Student: The target is 4a-hydroxytetrahydrobiopterin dehydratase from Chlorellaceae, possibly one domain of it: MCEQLSGWTVTEDGHGYLRLRQQYRMKSFLKALELCDRIAEVAEAEGHHPDVHVTGWNRLAVELWTHSRHGLTENDYIMAAKIDAIPKDDLLGGKKKKFGDI

The starting antibody Fv is: VH: EVQLVESGGGVVQPGGSLRLSCVASGFTISGHLMNWVRQAPGKGLEWVAFVLNENKIIYYAESVRGRFTISRDDSKNTVFLQMDSLRPEDTAIYYCAKADFGSSDSSSGGYFDHWGQGTLVTVSS VL: QSALTQPASVSGSPGQSITISCTGTTSEVASLNYVSWYQQHPGKAPKAIIFDASKRPSGISNRFSGSKFGNTASLTISGLQAEDEADYYCAAPSKSPGWLFGGGTKVTVL

Backbone model:
């Protein structure tokens, strides 16, 4: 089965380091924290930990990078795929909103 | 010695299909980001697609999305490119290339450290 | 056309230094800090000569050097030799994962 990593982008942080970034719109703040918990379980099992950001009460951003390398390695892409495989449909919010809904 | 050997190129009519293979030796492709990069006659290089690992982490250039399928068989140390709905603008030499991450003194953004010699695909009536 | 712009050609005499520019648009290029450069002789596969803007792979002469200033990466070839006559391509990571290549620069040794 061939899947493209959906919604992940390559971005540069303020120090010039590359990151692999995904964003989710969550049903609620509590559902955002629940997805963080599911991600944490995978991250602990893999020994590779993302940066996670919950903002605007229901927006979760996940950033992957390898600190010791100051950028990206294959492990960042592997972790992205494992995060994509986490069941999360029960936590995600509607996809119709195109503009900020605070 | 690291080698990448492409095969499966040929002449095909527009709308046709071809399957390219890239056999690696001197390293195992498992855990490495493997790519196709093409070069139209007299033109520059264009990245086409990559696949990382048996977990099938895949991206395509927009010009080939929906028409090409990259895959790998780690037990055969081989990368494939299935090309469907071929167009004359797909005419190119197709290179298999390994991206380097993650070793000492390696890139943090990736670069193509090993290339095959390429296989020619010609799409013409 | 290309998200990375290179001059079509650059020439120099043996022993001179030449510089090839690679200028990015910001909309598709993720970073020029991670530019790589490739040398391609006629009928041959490309070969990496620079990665991460300024680092050399093992076995690459220190006559090749890379730098980056703003939206422009540069490859400099010092002590130009006849064997340096080739096509040179820059590449950079794309924001949609993958790579973008420059259009290429033909280097001629006079």
């Amino acid at each position: 089965m061939c899947e493209q990593l959906s919604g992940w982008t390559v971005t540069e942080d303020g120090h010039g380091y590359l990151r692999l970034r995904q964003q989710y719109r969550m049903k609620s703040f509590l559902k955002a924290l629940e997805l963080c918990d599911r991600i944490a379980e995978v991250a602990e099992a893999e020994g590779h930990h993302p940066d996670v950001h919950v903002t605007g009460w229901n927006r979760l951003a996940v950033e992957l990078w390898t600190h010791s390398r100051h950028g990206l390695t294959e492990n960042d892409y592997i972790m992205a795929a494992k995060i994509d495989a986490i069941p999360k449909d029960d936590l995600l919010g509607g996809k119709k909103k195109k503009f900020g809904d605070i | 010695e690291v080698q990448l050997v492409e095969s499966g190129g040929g002449v095909v009519q527009p709308g046709g299909s071809l399957r390219l293979s890239c056999v690696a030796s001197g390293f195992t492709i498992s855990g490495h980001l493997m790519n196709w990069v093409r070069q139209a006659p007299g033109k520059g290089l264009e990245w086409v697609a990559f696949v990382l690992n048996e977990n099938k982490i895949i991206y395509y250039a927009e010009s080939v999305r929906g028409r090409f399928t990259i895959s790998r068989d780690d037990s055969k140390n081989t990368v494939f490119l299935q090309m469907d709905s071929l167009r004359p603008e797909d005419t190119a030499i197709y290179y298999c290339a390994k991206a380097d991450f993650g070793s000492s003194d390696s890139s943090s953004g990736g670069y193509f450290d090993h290339w095959g010699q390429g296989t020619l695909v010609t799409v013409s009536s | 056309q290309s998200a990375l712009t290179q001059p079509a050609s650059v020439s120099g005499s043996p022993g001179q230094s030449i510089t090839i520019s690679c200028t990015g648009t910001t909309s598709e290029v993720a970073s020029l800090n991670y530019v790589s450069w490739y040398q391609q002789h006629p009928g041959k596969a490309p070969k990496a000569i620079i990665f991460d803007a300024s680092k050399r792979p093992s076995g690459i002469s220190n006559r090749f050097s890379g730098s980056k200033f703003g939206n422009t990466a540069s490859l400099t070839i010092s002590g130009l030799q006849a064997e340096d006559e080739a096509d040179y391509y820059c590449a950079a990571p794309s924001k949609s994962p993958g790579w973008l290549f420059g259009g290429g620069t033909k280097v001629t040794v006079l």

Where do they meet?

Tutor: VH faces a helical patch around target E74, Y77 and I78, while VL faces strand residues V10, E12 and L18. Numbering is sequential along each chain, and residues without VH or VL are the target's. Nothing here is measured: all structures and binding effects are model predictions.

Student: The first round changes VH S to Y at position 108, with VL A to P at 30 and S to D at 94. What happens?

Tutor: It ranks far lower and cannot be placed reliably. VH S108 nestles against G71 and hydrogen-bonds to L72, so tyrosine may crowd that loop, though any replacement could be responsible.

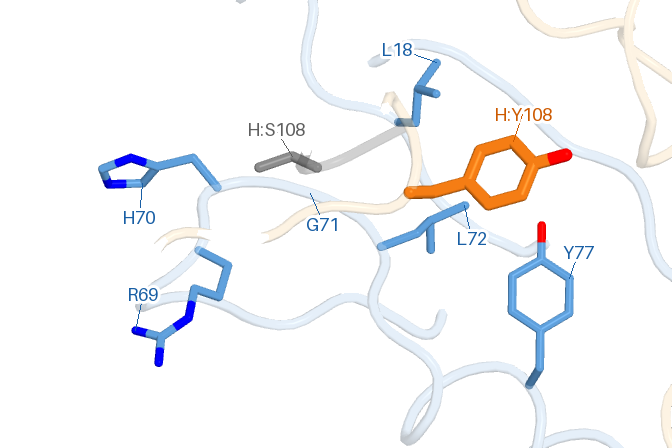
VH S to Y at position 108 near G71 and L72, with the old side chain gray, the new orange and target residues blue. Only one of the repeated predictions is pictured each time, with dashes for its possible hydrogen bonds; a bond that most other predictions lack is treated as absent in the text.

Student: What about VH I to Y at position 57 and Y to W at 59, with VL K to G at 95?

Tutor: Predicted affinity falls sharply, with no dependable pose. Both original VH residues touch L5, where larger rings may not fit. Glycine could also loosen the VL backbone that bonds to V10.

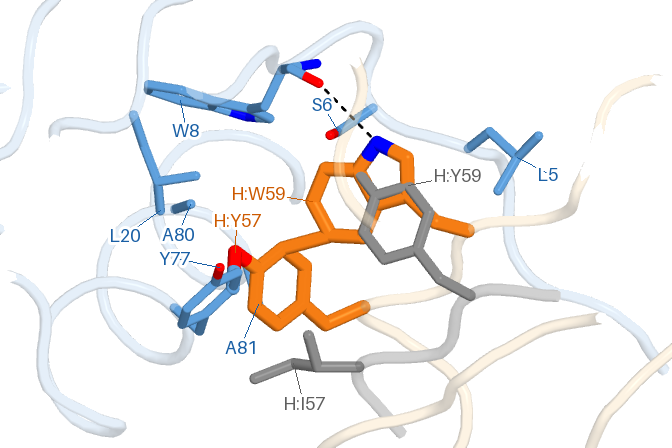
VH I to Y at position 57 and Y to W at 59, near L5 and Y77.

Student: And VH D to S at position 105, with VL K to N at 95 and P to L at 97?

Tutor: This ranks far higher and becomes the reference. Where proline only grazes W8 and V10, VL L97 lies against L5, W8, T9, V10 and L20, plausibly burying more hydrophobic surface. VH S105 gains a backbone hydrogen bond to R69, and VL N95 keeps the one to V10. The credit cannot be divided.

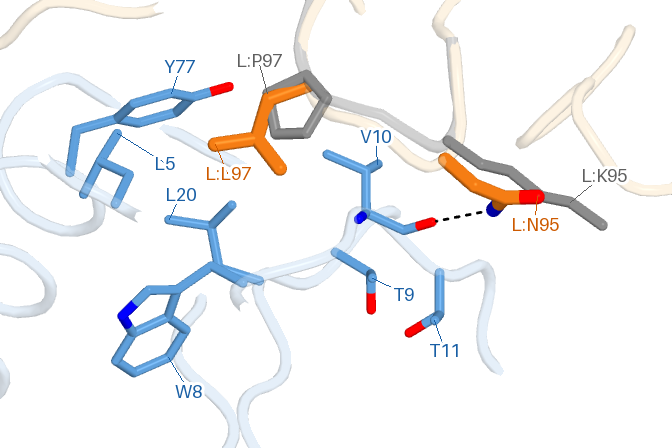
VL P to L at position 97 and K to N at 95, near W8 and V10.

Student: Next, VH I to S at position 57 and VL P to L at 93?

Tutor: Predicted affinity rises, so both carry forward. Serine gives up isoleucine's contacts with L5 and I78 but hydrogen-bonds to Y77's backbone, while VH I58 pairs backbones with L5. A smaller residue may let this stretch settle. VL 93 only brushes L18 either way.

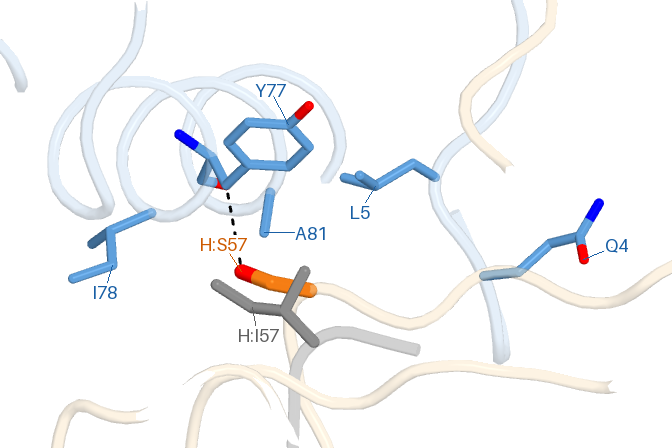
VH I to S at position 57, near L5, Y77 and I78.

Student: Suppose VH goes from F to M at position 101, with VL N to K at 95 and L to P at 97?

Tutor: That is much less likely to bind, by the model. Methionine keeps Y77 but loses phenylalanine's contacts with L72 and T73. Proline touches V10 but gives up L5 and T9. Either loss could matter.

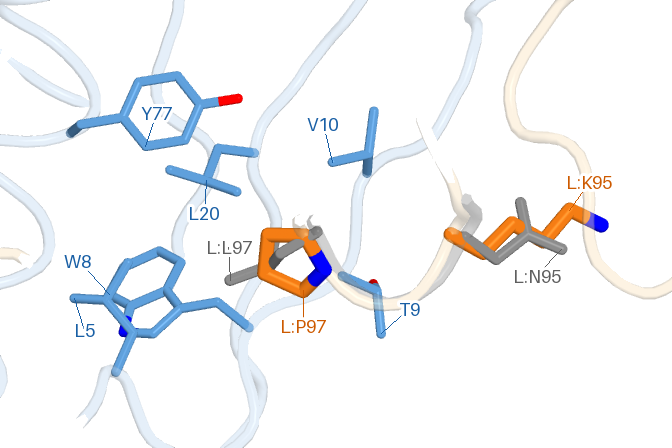
VL L to P at position 97 and N to K at 95, near L5, W8 and T9.

Student: How about VH Y to N at position 59 and S to Q at 105, with VL A to H at 30?

Tutor: Predicted affinity drops steeply. VH 59 loses Q4, and VH 105 loses its bond to R69. Histidine's new hydrogen bond to V10's backbone apparently cannot compensate.

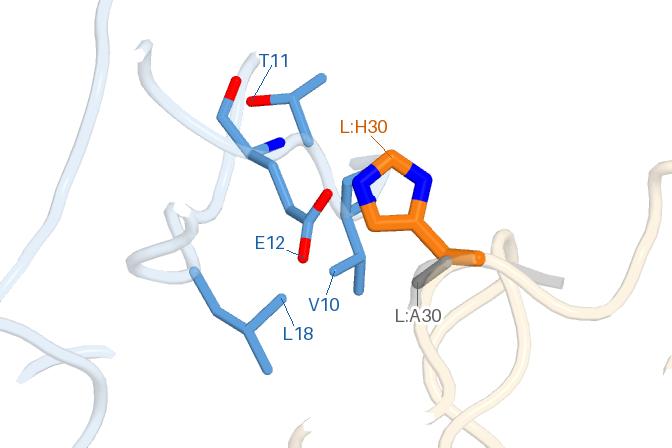
VL A to H at position 30, near V10 and E12.

Student: And VL N to K at position 95 with S to N at 96?

Tutor: The ranking is about level, so the reference stays. VL N96 merely skims T9, and VL 95 bonds to V10 through its backbone with either side chain. That suggests this lysine contributes little to the earlier fall.

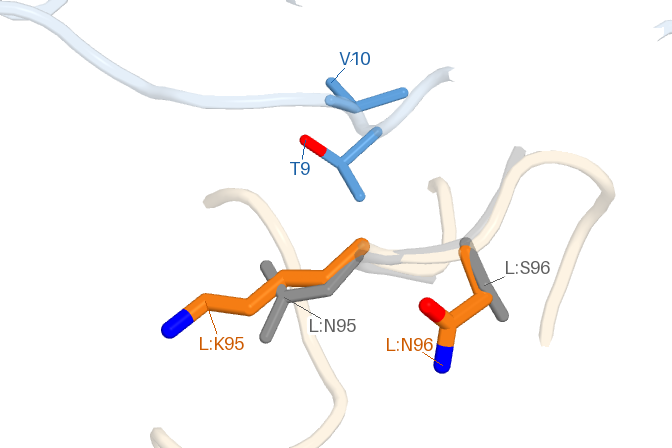
VL N to K at position 95 and S to N at 96, near T9 and V10.

Student: What of VH G to A at position 31 and A to L at 99?

Tutor: The pair ranks higher and becomes the reference. VH 31 hardly reaches E74 and VH 99 has no lasting target contact, before or after, so direct contacts don't explain it. Loop shaping might, since VH N53 now meets I78 and VH Y59 meets L5.

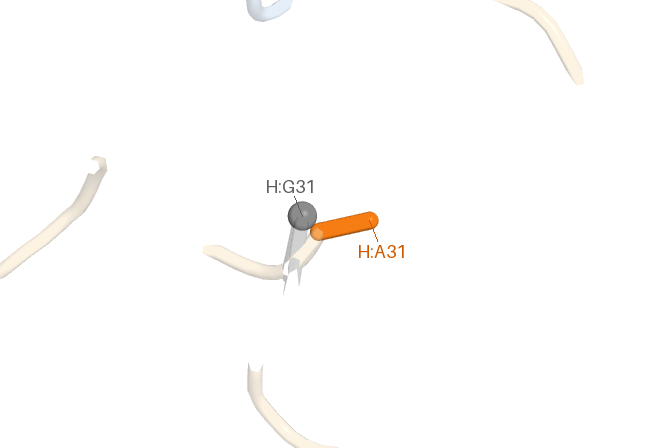
VH G to A at position 31, with no target residue close enough to draw.

Student: Then VH F to H at position 101 and VL L to R at 93?

Tutor: Predicted affinity falls heavily. Both newcomers hydrogen-bond to Y77, but histidine loses T73 and E74, and arginine puts a charge beside hydrophobic V10. The new bonds may not repay the cost of burying polar groups.

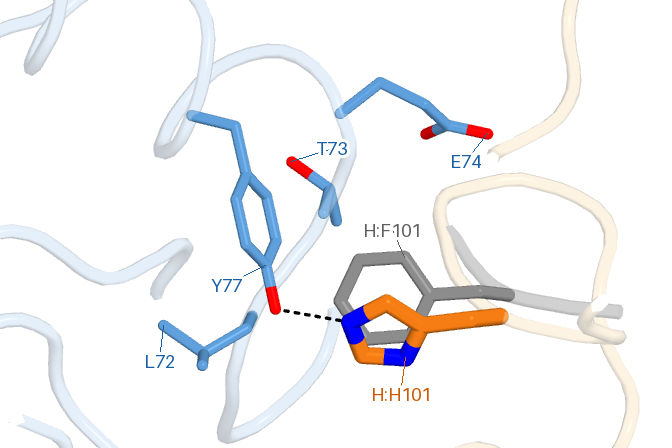
VH F to H at position 101, near L72, T73, E74 and Y77.

Student: What about VH L to D at position 52, with VL Y to V at 34 and N to V at 95?

Tutor: It ranks far lower, and its placement is uncertain. VH L52 rests on E74 and I78, where aspartate would probably be repelled by the acid. Valine also lacks the hydroxyl with which VL Y34 can bond to G16's backbone.

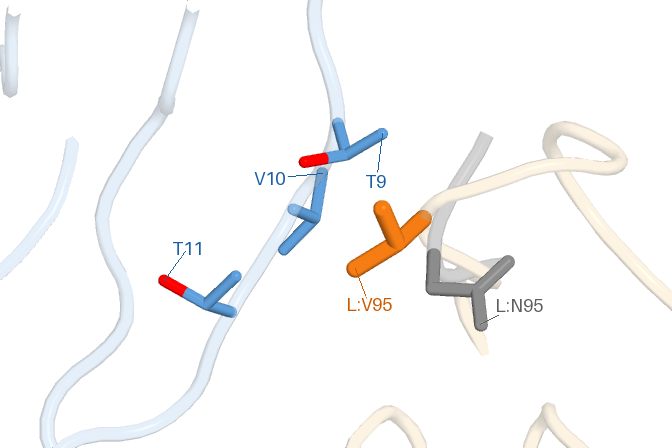
VL N to V at position 95, laid onto the reference pose near V10.

Student: And VH S to W at position 105 with VL A to L at 30?

Tutor: This is less likely to bind, by the model. Leucine adds T11 to alanine's contact with V10, but tryptophan loses the R69 bond and only skims that region. VH S103 also loses its bond to E74, so bulk may displace the loop.

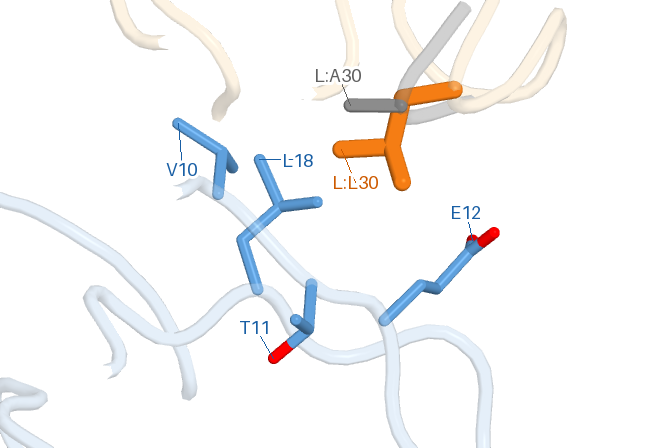
VL A to L at position 30, near V10 and T11.

Student: Next, VH F to Y at position 101 and S to K at 103, with VL S to V at 94?

Tutor: Predicted affinity falls. Tyrosine gains a backbone bond to R69 but loses Y77. Lysine loses serine's backbone bonds to R69 and E74, forming no lasting salt bridge. VL 94 stays marginal to V10.

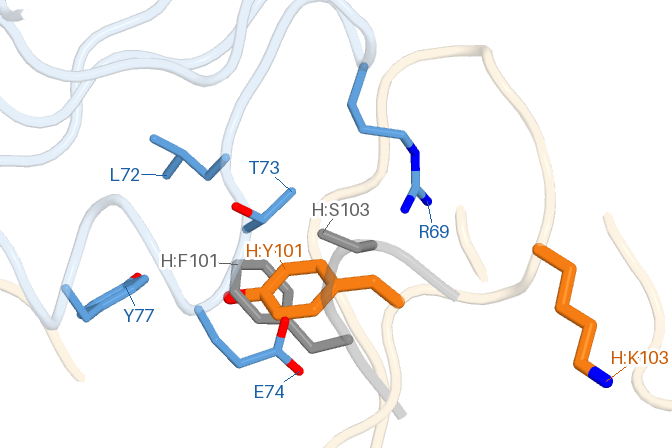
VH F to Y at position 101 and S to K at 103, near R69, E74 and Y77.

Student: How do VH N to D at position 53 and Y to L at 59 fare?

Tutor: They rank lower. Aspartate still touches I78, while leucine keeps L5 but trades Q4 for S6. VH I58 loses its backbone pairing with L5, suggesting this stretch slips.

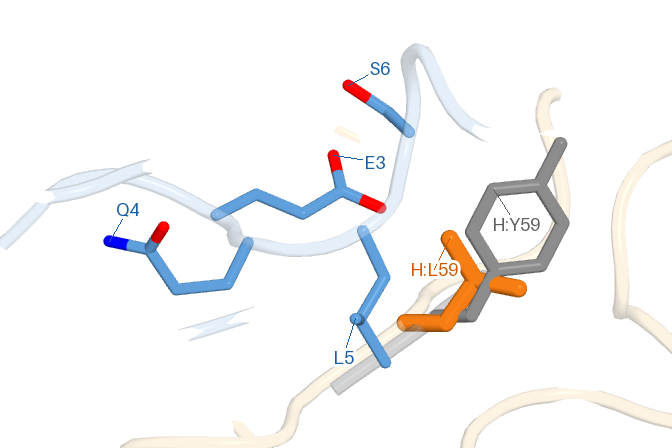
VH Y to L at position 59, near Q4, L5 and S6.

Student: And VL S to D at position 31 with N to D at 33?

Tutor: Binding is far less likely, by the model, and no trustworthy pose emerges. Both original residues hydrogen-bond to E12, so two aspartates probably replace those bonds with charge repulsion.

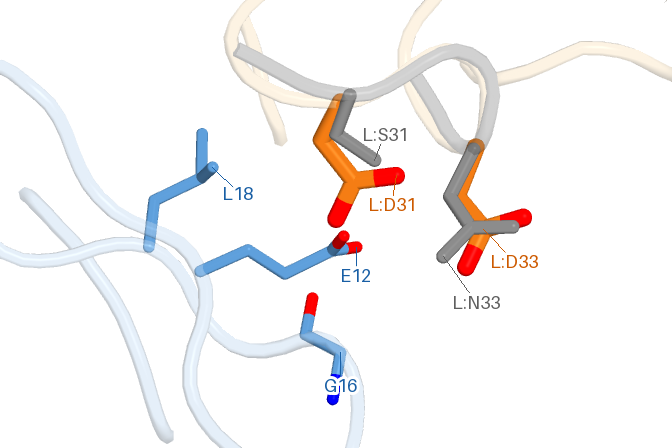
VL S to D at position 31 and N to D at 33, laid onto the reference pose near E12.

Student: What about VH G to F at position 109 and VL L to F at 93?

Tutor: Predicted affinity plunges, leaving the pose unresolved. The glycine sits near L18 and the leucine against V10, and there may be no room for two rings.

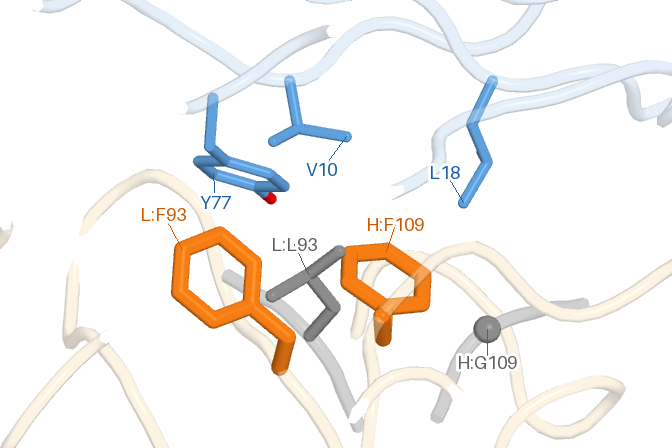
VL L to F at position 93 and VH G to F at 109, near V10 and L18.

Student: And VH S to D at position 108, with VL L to T at 93 and S to Y at 96?

Tutor: It ranks far lower, without a reliable pose. Aspartate would bring charge near L18 and L72, threonine could weaken the V10 contact, and tyrosine might crowd W8. These causes cannot be separated.

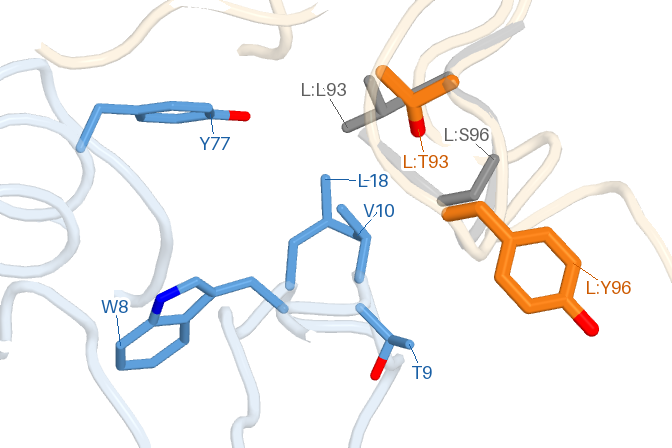
VL L to T at position 93 and S to Y at 96, laid onto the reference pose near W8 and V10.

Student: Which design is best overall?

Tutor: The reference from round eight, which ranks far above the start and has a confidently predicted interface. It carries VH A31, S57, L99 and S105, with VL L93, N95 and L97: VH: EVQLVESGGGVVQPGGSLRLSCVASGFTISAHLMNWVRQAPGKGLEWVAFVLNENKSIYYAESVRGRFTISRDDSKNTVFLQMDSLRPEDTAIYYCAKLDFGSSSSSSGGYFDHWGQGTLVTVSS VL: QSALTQPASVSGSPGQSITISCTGTTSEVASLNYVSWYQQHPGKAPKAIIFDASKRPSGISNRFSGSKFGNTASLTISGLQAEDEADYYCAALSNSLGWLFGGGTKVTVL

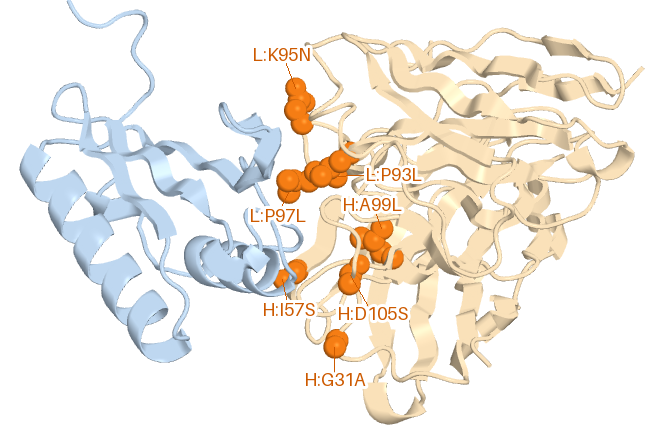
The final complex, with the target pale blue, the binder pale orange and changed side chains as orange spheres.

Student: So what does this target want?

Tutor: The predictions favor hydrophobic side chains at VL 97 against L5 and W8, VL 93 against V10, and VH 52 against I78, with phenylalanine at VH 101 spanning L72 to Y77. They favor tyrosines at VH 59 and VL 34, serines at VH 57, 103 and 105, and neutral hydrogen-bond donors at VL 31 and 33 for E12. Backbone pairing at VH 58 and VL 95 holds L5 and V10. Since replacements come in groups, each preference is an inference, but the model argues against acids facing E12 or E74, bulk at VH 105, 108 and 109, and trading close hydrophobic contact for extra hydrogen bonds.